# Designing a minibinder against DNA-packaging protein FI

The target was DNA-packaging protein FI from Enterobacterales.

Target sequence: MASKDELIASLKELGEKLGRELDTTGTPAELQLRVREAREEFEALSEESDDTEQPKPADKPDVATDTSAKDKAKAETKNALVKLRVLSTVHINALHETRNEVINIAYSGDVVRVSADVADDLLDSGYTENL

Starting binder sequence: GEFEEIEIEELSEEEKELYRIVRLYLARKYGKPPEEGKIKARRNKKGTIIFIFYAEDGKTPLIFFFPPNEFKEIFEKLLKLQ

Predicted complex (target, then binder):
């Protein structure tokens, strides 16, 4: 169990660094293989593979300066956003826990912000929980 | 809304398009199309539809969540992730 949870966390980190979603389903052995493959791909960009983080300024600032028209749809939905913890990896349109950035996938353990209507549905689904 | 399981054959045409892109995404991710029965569909009274995929271990689901006013937006994002 602890090793599976650690493998899932590693896949989350590597997916962010690679700019694509990585599957976190499967046996611990399958997850370890996926982590190794993803780490090898990321190492083409960096020498150290464990605990290495992608620099956060890679491309986020560009969106912040050009969001005046599109920011309206993301930041102003229903005037109230609800924070939920995701219990299983979900493909969804949501906002990041702390930044006004749209995410398209949330991994188990992530916190996202969604409109109240979407939050109701997510809670009813059983795949998220209130904080 | 409470979610109810719905058979794939009973999905609307729009919902079936969502199902097809989910299958394409999963086929690309795992290198093979999902077996019949590995994707479950649930829908609530608002029209929100969820696809749930269980990989071979059967334990850790991968969820595709489609609120009714976001079908096209999420569909297009999944298509771009190809």
């Amino acid at each position: 169990m602890a090793s599976k949870d650690e493998l899932i966390a590693s896949l989350k980190e590597l997916g962010e660094k690679l700019g694509r979603e990585l599957d976190t389903t499967g046996t611990p052995a399958e997850l370890q293989l996926r982590v190794r493959e993803a780490r090898e791909e990321f190492e083409a960009l960096s020498e150290e593979s464990d605990d290495t983080e992608q620099p956060k300024p890679a491309d986020k600032p560009d969106v912040a300066t050009d969001t005046s028209a599109k920011d309206k749809a993301k930041a102003e939905t229903k005037n109230a956003l609800v924070k939920l913890r995701v219990l299983s990896t979900v493909h969804i349109n949501a906002l990041h826990e702390t930044r006004n950035e749209v995410i398209n996938i949330a991994y188990s353990g992530d916190v996202v912000r969604v409109s109240a209507d979407v939050a109701d549905d997510l809670l009813d689904s059983g795949y998220t929980e209130n904080l | 809304g409470e979610f109810e399981e719905i058979e794939i054959e009973e999905l609307s045409e729009e919902e079936k398009e969502l199902y097809r892109i989910v299958r394409l995404y999963l086929a690309r991710k795992y290198g093979k199309p999902p077996e019949e029965g590995k994707i479950k569909a649930r829908r609530n009274k608002k029209g929100t539809i969820i696809f749930i995929f269980y990989a071979e271990d059967g334990k850790t689901p991968l969820i595709f969540f489609f609120p009714p006013n976001e079908f096209k937006e999420i569909f297009e994002k999944l298509l771009k992730l190809q």

Every structure and binding effect described here was predicted by computation, not measured.

## 1. Mutant F3H, P61L, L62Q, F65A

In the starting binder, Phe3 rested against target Asp121, Asp124 and Ser125, Pro61 against target Ser88, and Leu62 against target Thr89 and His91. Binder Phe65 shared a backbone hydrogen bond with target His91 and nestled among target Ile92, Val118, Asp121 and Leu122.

Computed binding went down sharply, and the starting design remained the running best. The mutant could not be placed reliably on the target. Removing the Phe65 ring from a largely hydrophobic patch was a plausible cause, though all four changes affected interface residues.

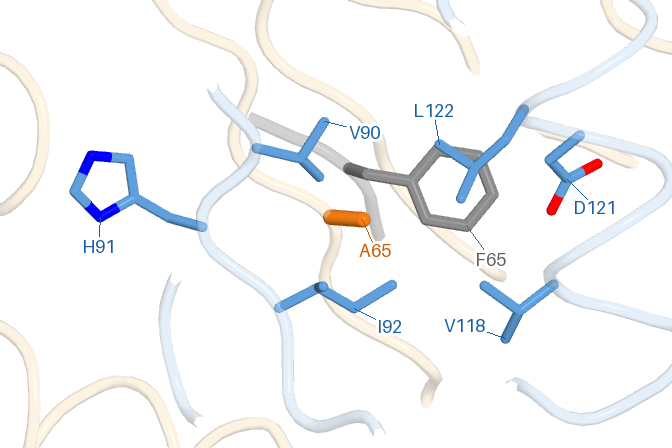
F65A is shown with target Val90, His91, Ile92, Val118, Asp121 and Leu122, with the old side chain gray, the new one orange and target residues blue. Here and below, any dashes link polar atoms that lie close in one sampled model; the text counts only contacts that most of the models share.

## 2. Mutant L62I, K77N

Leu62, on the binder's third strand, touched target Thr89 and His91. Lys77, on its second helix, hydrogen-bonded to target Asn93 and leaned on target Asn104.

This mutant was more likely to bind, by the model, and became the running best. In a shifted pose, binder Asn77 packed against target Asn104 and hydrogen-bonded to it. Binder Ile62 touched only target Thr89, and binder Tyr25 lost its hydrogen bond to target His91. The pairing of two amides may have helped, as may isoleucine's preference for strands.

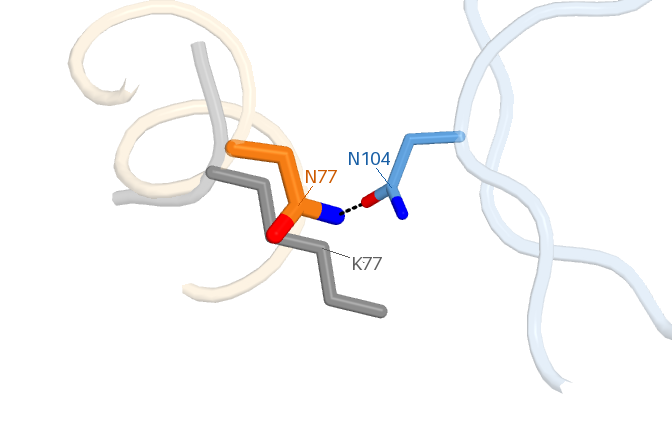
K77N is shown with target Asn104, the old binder overlaid on the new pose.

## 3. Mutant F3W, T60L

Both changes fell in binder loops. Phe3 lay against target Asp121, Asp124 and Ser125, while binder Thr60 had no lasting contact.

Computed binding stayed about level, so neither change was kept. Binder Trp3 covered the same residues as before. Target Ser88 gained packing from binder Leu60 and a hydrogen bond from the backbone of binder Pro61, but binder Thr48 stopped packing against target Asp121. The gains and the loss may have offset each other.

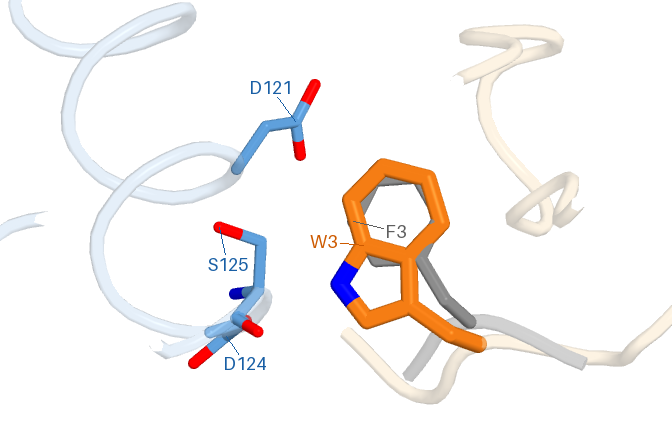
F3W is overlaid beside target Asp121, Asp124 and Ser125.

## 4. Mutant Y25R, K46S, F65Q, F75A

Binder Tyr25 touched target His91, and binder Lys46 formed a salt bridge with target Asp121 and a hydrogen bond to the backbone of target Asp117. Binder Phe65 sat against target Ile92, Asp121 and Leu122, whereas binder Phe75 had no regular partner.

By the model, the mutant was less likely to bind than the running best. Binder Gln65 kept the backbone bond to target His91 but packed only against target Leu122. On the binder, Arg25 merely grazed the target, and Ser46 and Ala75 held no contact. Losing both a charge pair and hydrophobic packing probably contributed.

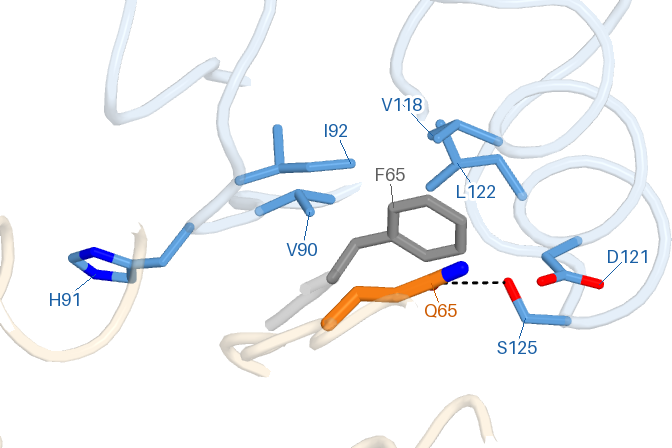
F65Q appears among target residues including His91, Ile92, Asp121 and Leu122.

## 5. Mutant L24R, I63V, E76Y, K80R

Of these binder residues, only Ile63 consistently engaged the target. Its backbone paired with target Thr89 and His91, and it packed against target Val90 and Tyr127.

Computed binding hardly moved, and the running best stood. Binder Val63 preserved those contacts, and binder Arg24 reached target Gln54. Valine, smaller than isoleucine but also beta-branched, seemed acceptable in this combination.

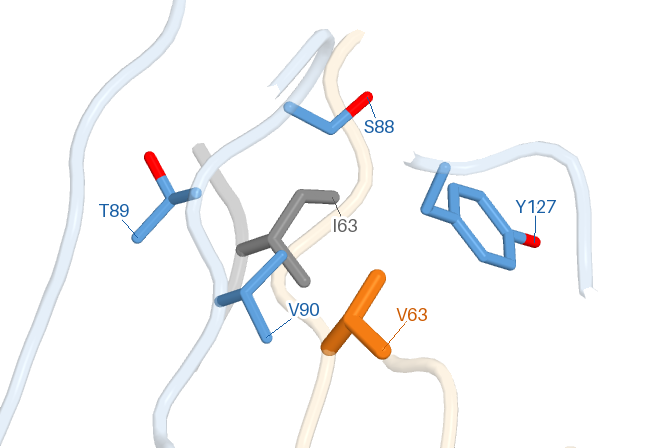
I63V is drawn with target Ser88, Thr89, Val90 and Tyr127.

## 6. Mutant E70D, L78F, L79F, L81S

Binder Glu70, in a loop, brushed target Asn93 and Val118. On the binder's second helix, Leu78 rested on target His91, while Leu79 and Leu81 made no sustained contact.

Computed binding went down, and the changes were dropped. None of the new residues held on to the target, and binder Asn77 lost its hydrogen bond and packing with target Asn104. The altered helix may have seated less well, though no single change could be blamed.

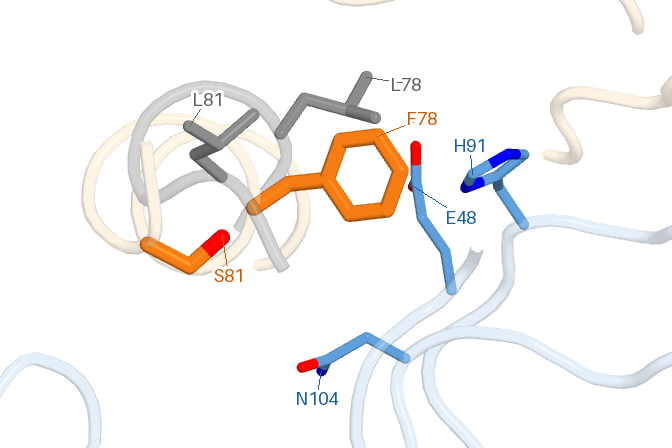
L81S and L78F are overlaid with target Glu48, His91 and Asn104.

## 7. Mutant R28K, K59S

Neither Arg28, on the binder's first helix, nor its loop residue Lys59 had a stable contact with the target.

The model rated this mutant about as likely to bind as the running best, which was retained. The replacements also stayed clear of the target. Binder Tyr25 regained its hydrogen bond to target His91 as the pose moved, with no evident net benefit.

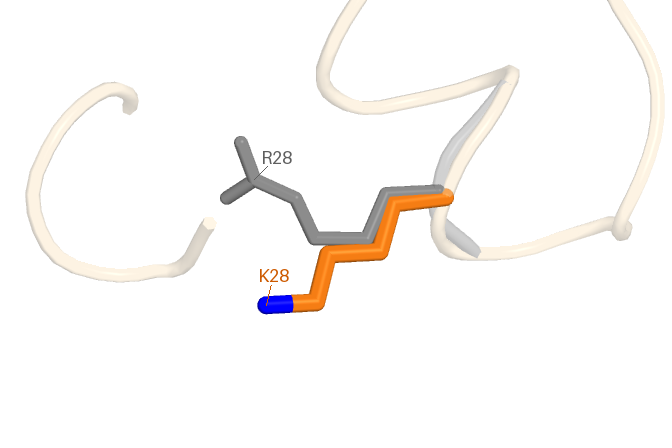
R28K is overlaid on the new pose, with no target residue near enough to draw.

## 8. Mutant E17I, I63L

Glu17, on the binder's first helix, had no regular target partner. Binder Ile63 lay against target Val90 and Tyr127 while pairing with the target's backbone.

The mutant proved less likely to bind, by the model, and was set aside. Binder Leu63 kept the same partners and binder Ile17 gained none, so the contacts did not explain the decline. Leucine's lack of beta branching might have suited the strand less well, or E17I might have disturbed the helix.

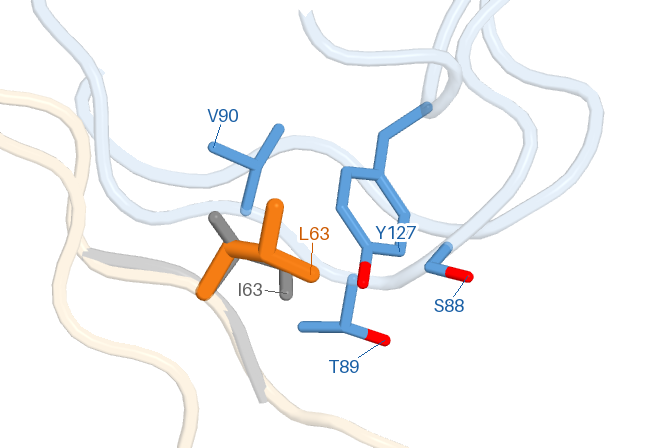
I63L is overlaid beside target Ser88, Thr89, Val90 and Tyr127.

## 9. Mutant Y25K, A27Y, I50T, E76R

Binder Tyr25 leaned on target His91, and binder Ile50, on the second strand, grazed target Ser125. The binder's Ala27 and Glu76 had no lasting contacts.

Computed binding fell below that of the running best. Binder Lys25 scarcely reached target His91, and binder Thr50 and Arg76 held no contact. Binder Tyr27 met target Lys17, and binder Arg20 engaged target Leu18 and Gly19. Meanwhile, binder Ile62 and Ile74 came away from target Thr89 and Asn93, and binder Asn77 lost its hydrogen bond to target Asn104. The new peripheral contacts apparently did not repay losses at the main site.

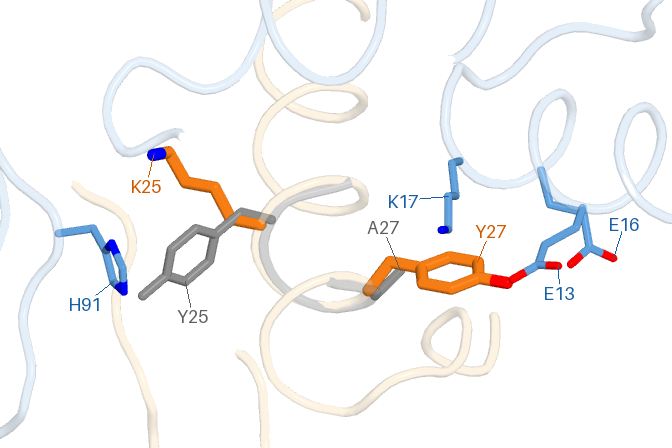
Y25K and A27Y are overlaid with target Glu13, Glu16, Lys17 and His91.

## 10. Mutant F3M, I21V, E73R, L79F

Binder Phe3 covered target Asp121, Asp124 and Ser125, and binder Glu73 hydrogen-bonded to target Asn93. The binder's Ile21 and Leu79 had no steady partners on the target.

These changes lowered computed binding and were not kept. Binder Met3 and Arg73 only skimmed their predecessors' partners, and the other replacements added no contact. A flexible methionine may have covered the target helix less well than a flat ring, and arginine could not take over glutamate's likely role as a hydrogen-bond acceptor.

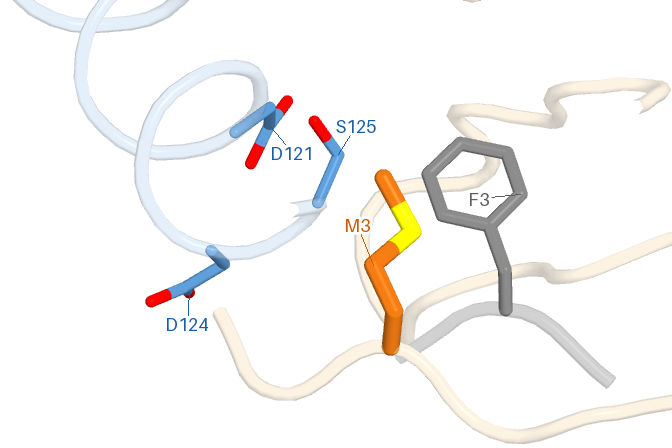
F3M is shown with target Asp121, Asp124 and Ser125.

## 11. Mutant R28K, T48N, I63V, K80R

Thr48, on the binder's second strand, touched and hydrogen-bonded to target Asp121. Binder Ile63 sat against target Val90 and Tyr127, while binder Arg28 and Lys80 made no sustained contact.

Binding became less likely, by the model, and the running best was unchanged. Binder Asn48 and Val63 kept the old contacts, but binder Ile62, Phe65 and Pro67 lost packing with target Thr89, Asp121 and Val118, respectively. Binder Gly1 and Tyr25 gained hydrogen bonds to target Asp121 and His91, and binder Pro61 met target Ser88. The other three changes had appeared in neutral mutants, making T48N a suspect, although the combination itself could have been responsible.

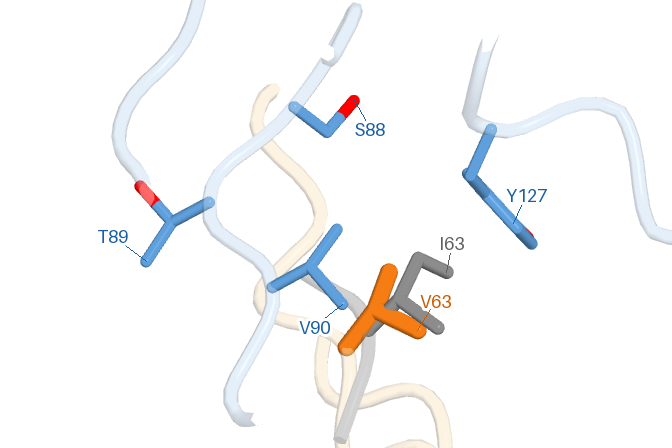
I63V appears with target Ser88, Thr89, Val90 and Tyr127.

## 12. Mutant F75W, E76R

Phe75 and Glu76, neighbors on the binder's second helix, had no persistent contact with the target.

Computed binding was essentially unchanged, and the running best stayed. Neither replacement engaged the target, which probably explained why a larger ring and a reversed charge mattered so little.

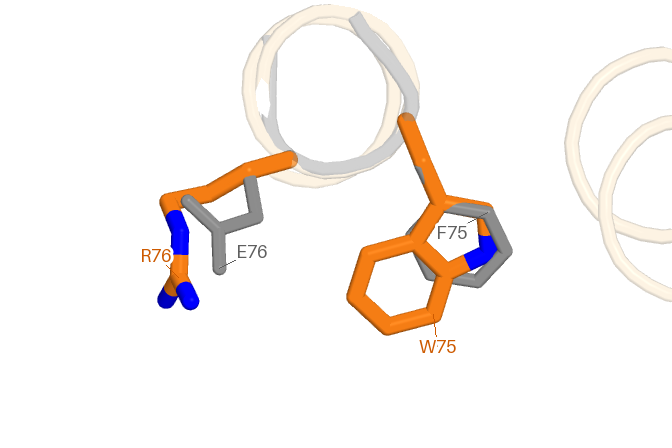
F75W and E76R are overlaid on the new pose, with no target residue close enough to show.

## 13. Mutant Y25S, R28W, I50S, L78T

Binder Tyr25 and Leu78, from different helices, both pressed against target His91. Binder Ile50 brushed target Ser125, and binder Arg28 had no regular partner.

By the model, this mutant was far less likely to bind, and it was discarded. Binder Ser25 only grazed target His91, and the other replacements held no contact. Binder Ile74 and Asn77 also parted from target Asn93 and Asn104. The small polar side chains may have removed support around target His91 and loosened the binder's own packing.

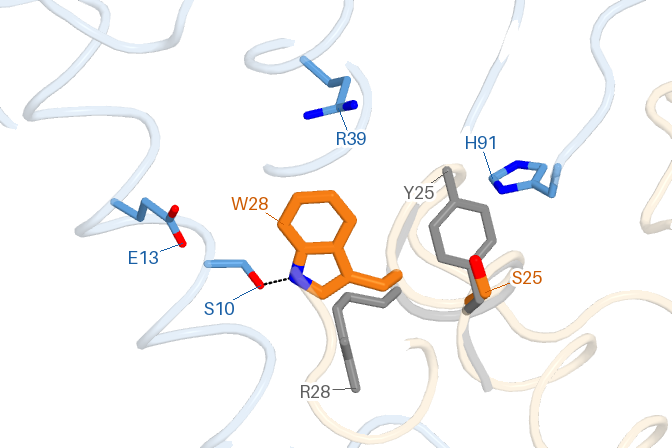
R28W and Y25S are overlaid with target Ser10, Glu13, Arg39 and His91.

## 14. Mutant A27R, F65H, N77L, Q82Y

Binder Phe65 lay among target Ile92, Asp121 and Leu122, and binder Asn77 hydrogen-bonded to target Asn104. The binder's Ala27 and Gln82 lacked stable contacts.

Computed binding dropped steeply relative to the running best. Binder His65 retained the backbone bond to target His91 but, like glutamine earlier, packed only against target Leu122. Binder Leu77 touched target Asn93 and Asn104 without a hydrogen bond, and binder Pro61 gained contact with target Ser88. A smaller, more polar ring at position 65 and the missing amide at 77 were both plausible causes.

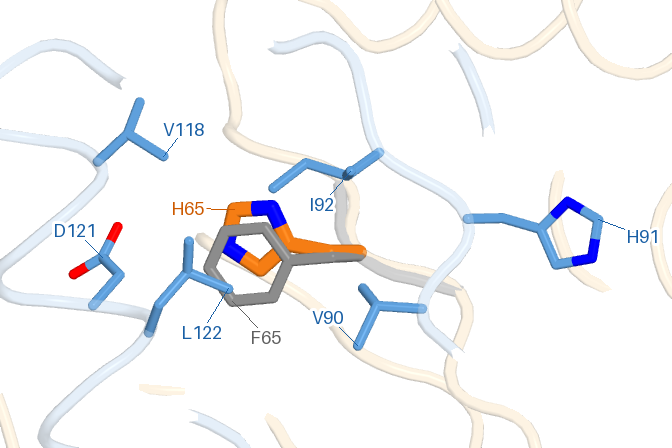
F65H is overlaid among target residues including His91, Ile92, Asp121 and Leu122.

## 15. Mutant E2S, F3W, K59Y, L79K

Binder Glu2 grazed target Asp124, and binder Phe3 rested on target Asp121, Asp124 and Ser125. The binder's Lys59 and Leu79 had no lasting contacts.

Computed binding went up, making this mutant the running best. Binder Trp3 kept the ring's packing and added a hydrogen bond to target Asp124. Binder Ser2 and Tyr59 lightly touched target Asp124 and Ala9, respectively, binder Lys79 stayed free of the target, and binder Thr48 lost its packing against target Asp121. Tryptophan's indole NH suits a carboxylate and may have helped. However, F3W had also appeared in the neutral third mutant, without that bond, so the accompanying changes probably mattered.

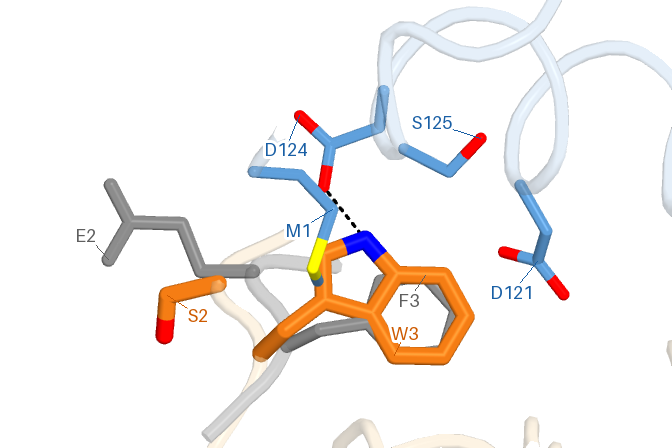
F3W and E2S are overlaid with target Met1, Asp121, Asp124 and Ser125.

## 16. Mutant Y59H, I74T

Binder Tyr59 skimmed target Ala9, and Ile74, on the binder's second helix, packed against target Asn93.

The model made this mutant less likely to bind, so neither change was carried forward. Binder His59 held no contact, and binder Thr74 scarcely reached target Asn93. The shorter side chain at 74 may have weakened the helix's hold, though the changes were not tested separately.

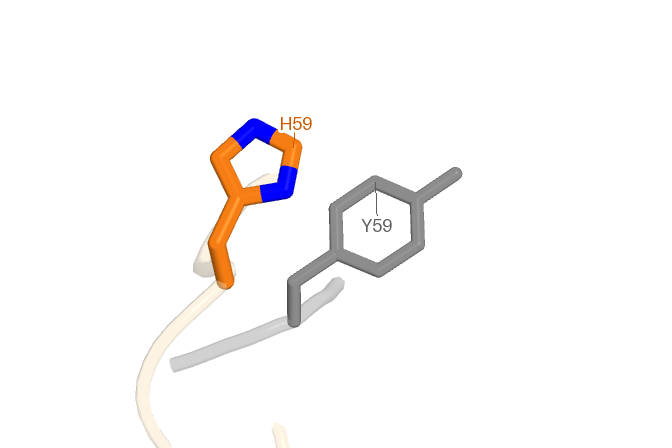
Y59H is overlaid on the new pose, with no target residue near enough to draw.

## The final design and what the target wants

The overall best was mutant 15, which carried E2S, F3W, K59Y, L62I, K77N and L79K. By the model, it was far more likely to bind than the starting design, and its interface was confidently predicted.

Final binder sequence: GSWEEIEIEELSEEEKELYRIVRLYLARKYGKPPEEGKIKARRNKKGTIIFIFYAEDGYTPIIFFFPPNEFKEIFENLKKLQ

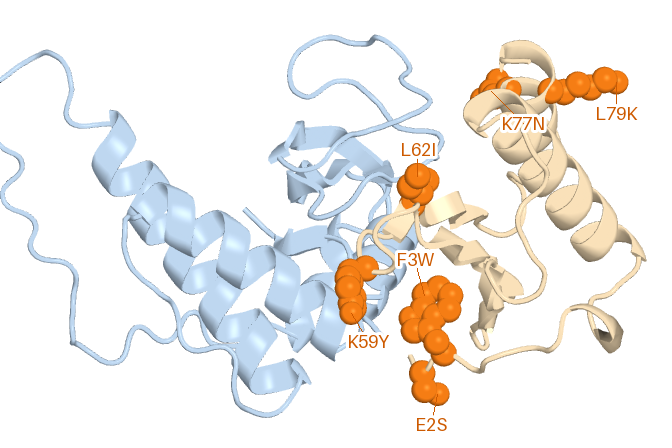
The final complex shows the target in pale blue and the binder in pale orange, with side chains that differ from the start as orange spheres.

The predictions favored a binder strand whose backbone, at positions 63 and 65, paired with target Thr89 and His91. They preferred a beta-branched hydrophobic residue at 63, against target Val90 and Tyr127, and phenylalanine at 65, against target Ile92 and Leu122. Binder Ile62 covered target Thr89, while the binder's bulky Tyr25, Phe64 and Leu78 gathered around target His91.

Along the target's acidic helix, the predictions favored an aromatic ring at binder position 3, with the binder's positive Lys46 and polar Asn44 and Thr48 directed at target Asp121. On the binder's second helix, they favored a hydrogen-bond acceptor at 73 and isoleucine at 74 facing target Asn93, and asparagine at 77 beside target Asn104.

Because changes always came in groups, these preferences remained inferences. The predictions disfavored mutants that put small or polar residues at binder position 65, removed the rings at 3 or 25, replaced binder Ile74 or Leu78, or traded central contacts for peripheral ones.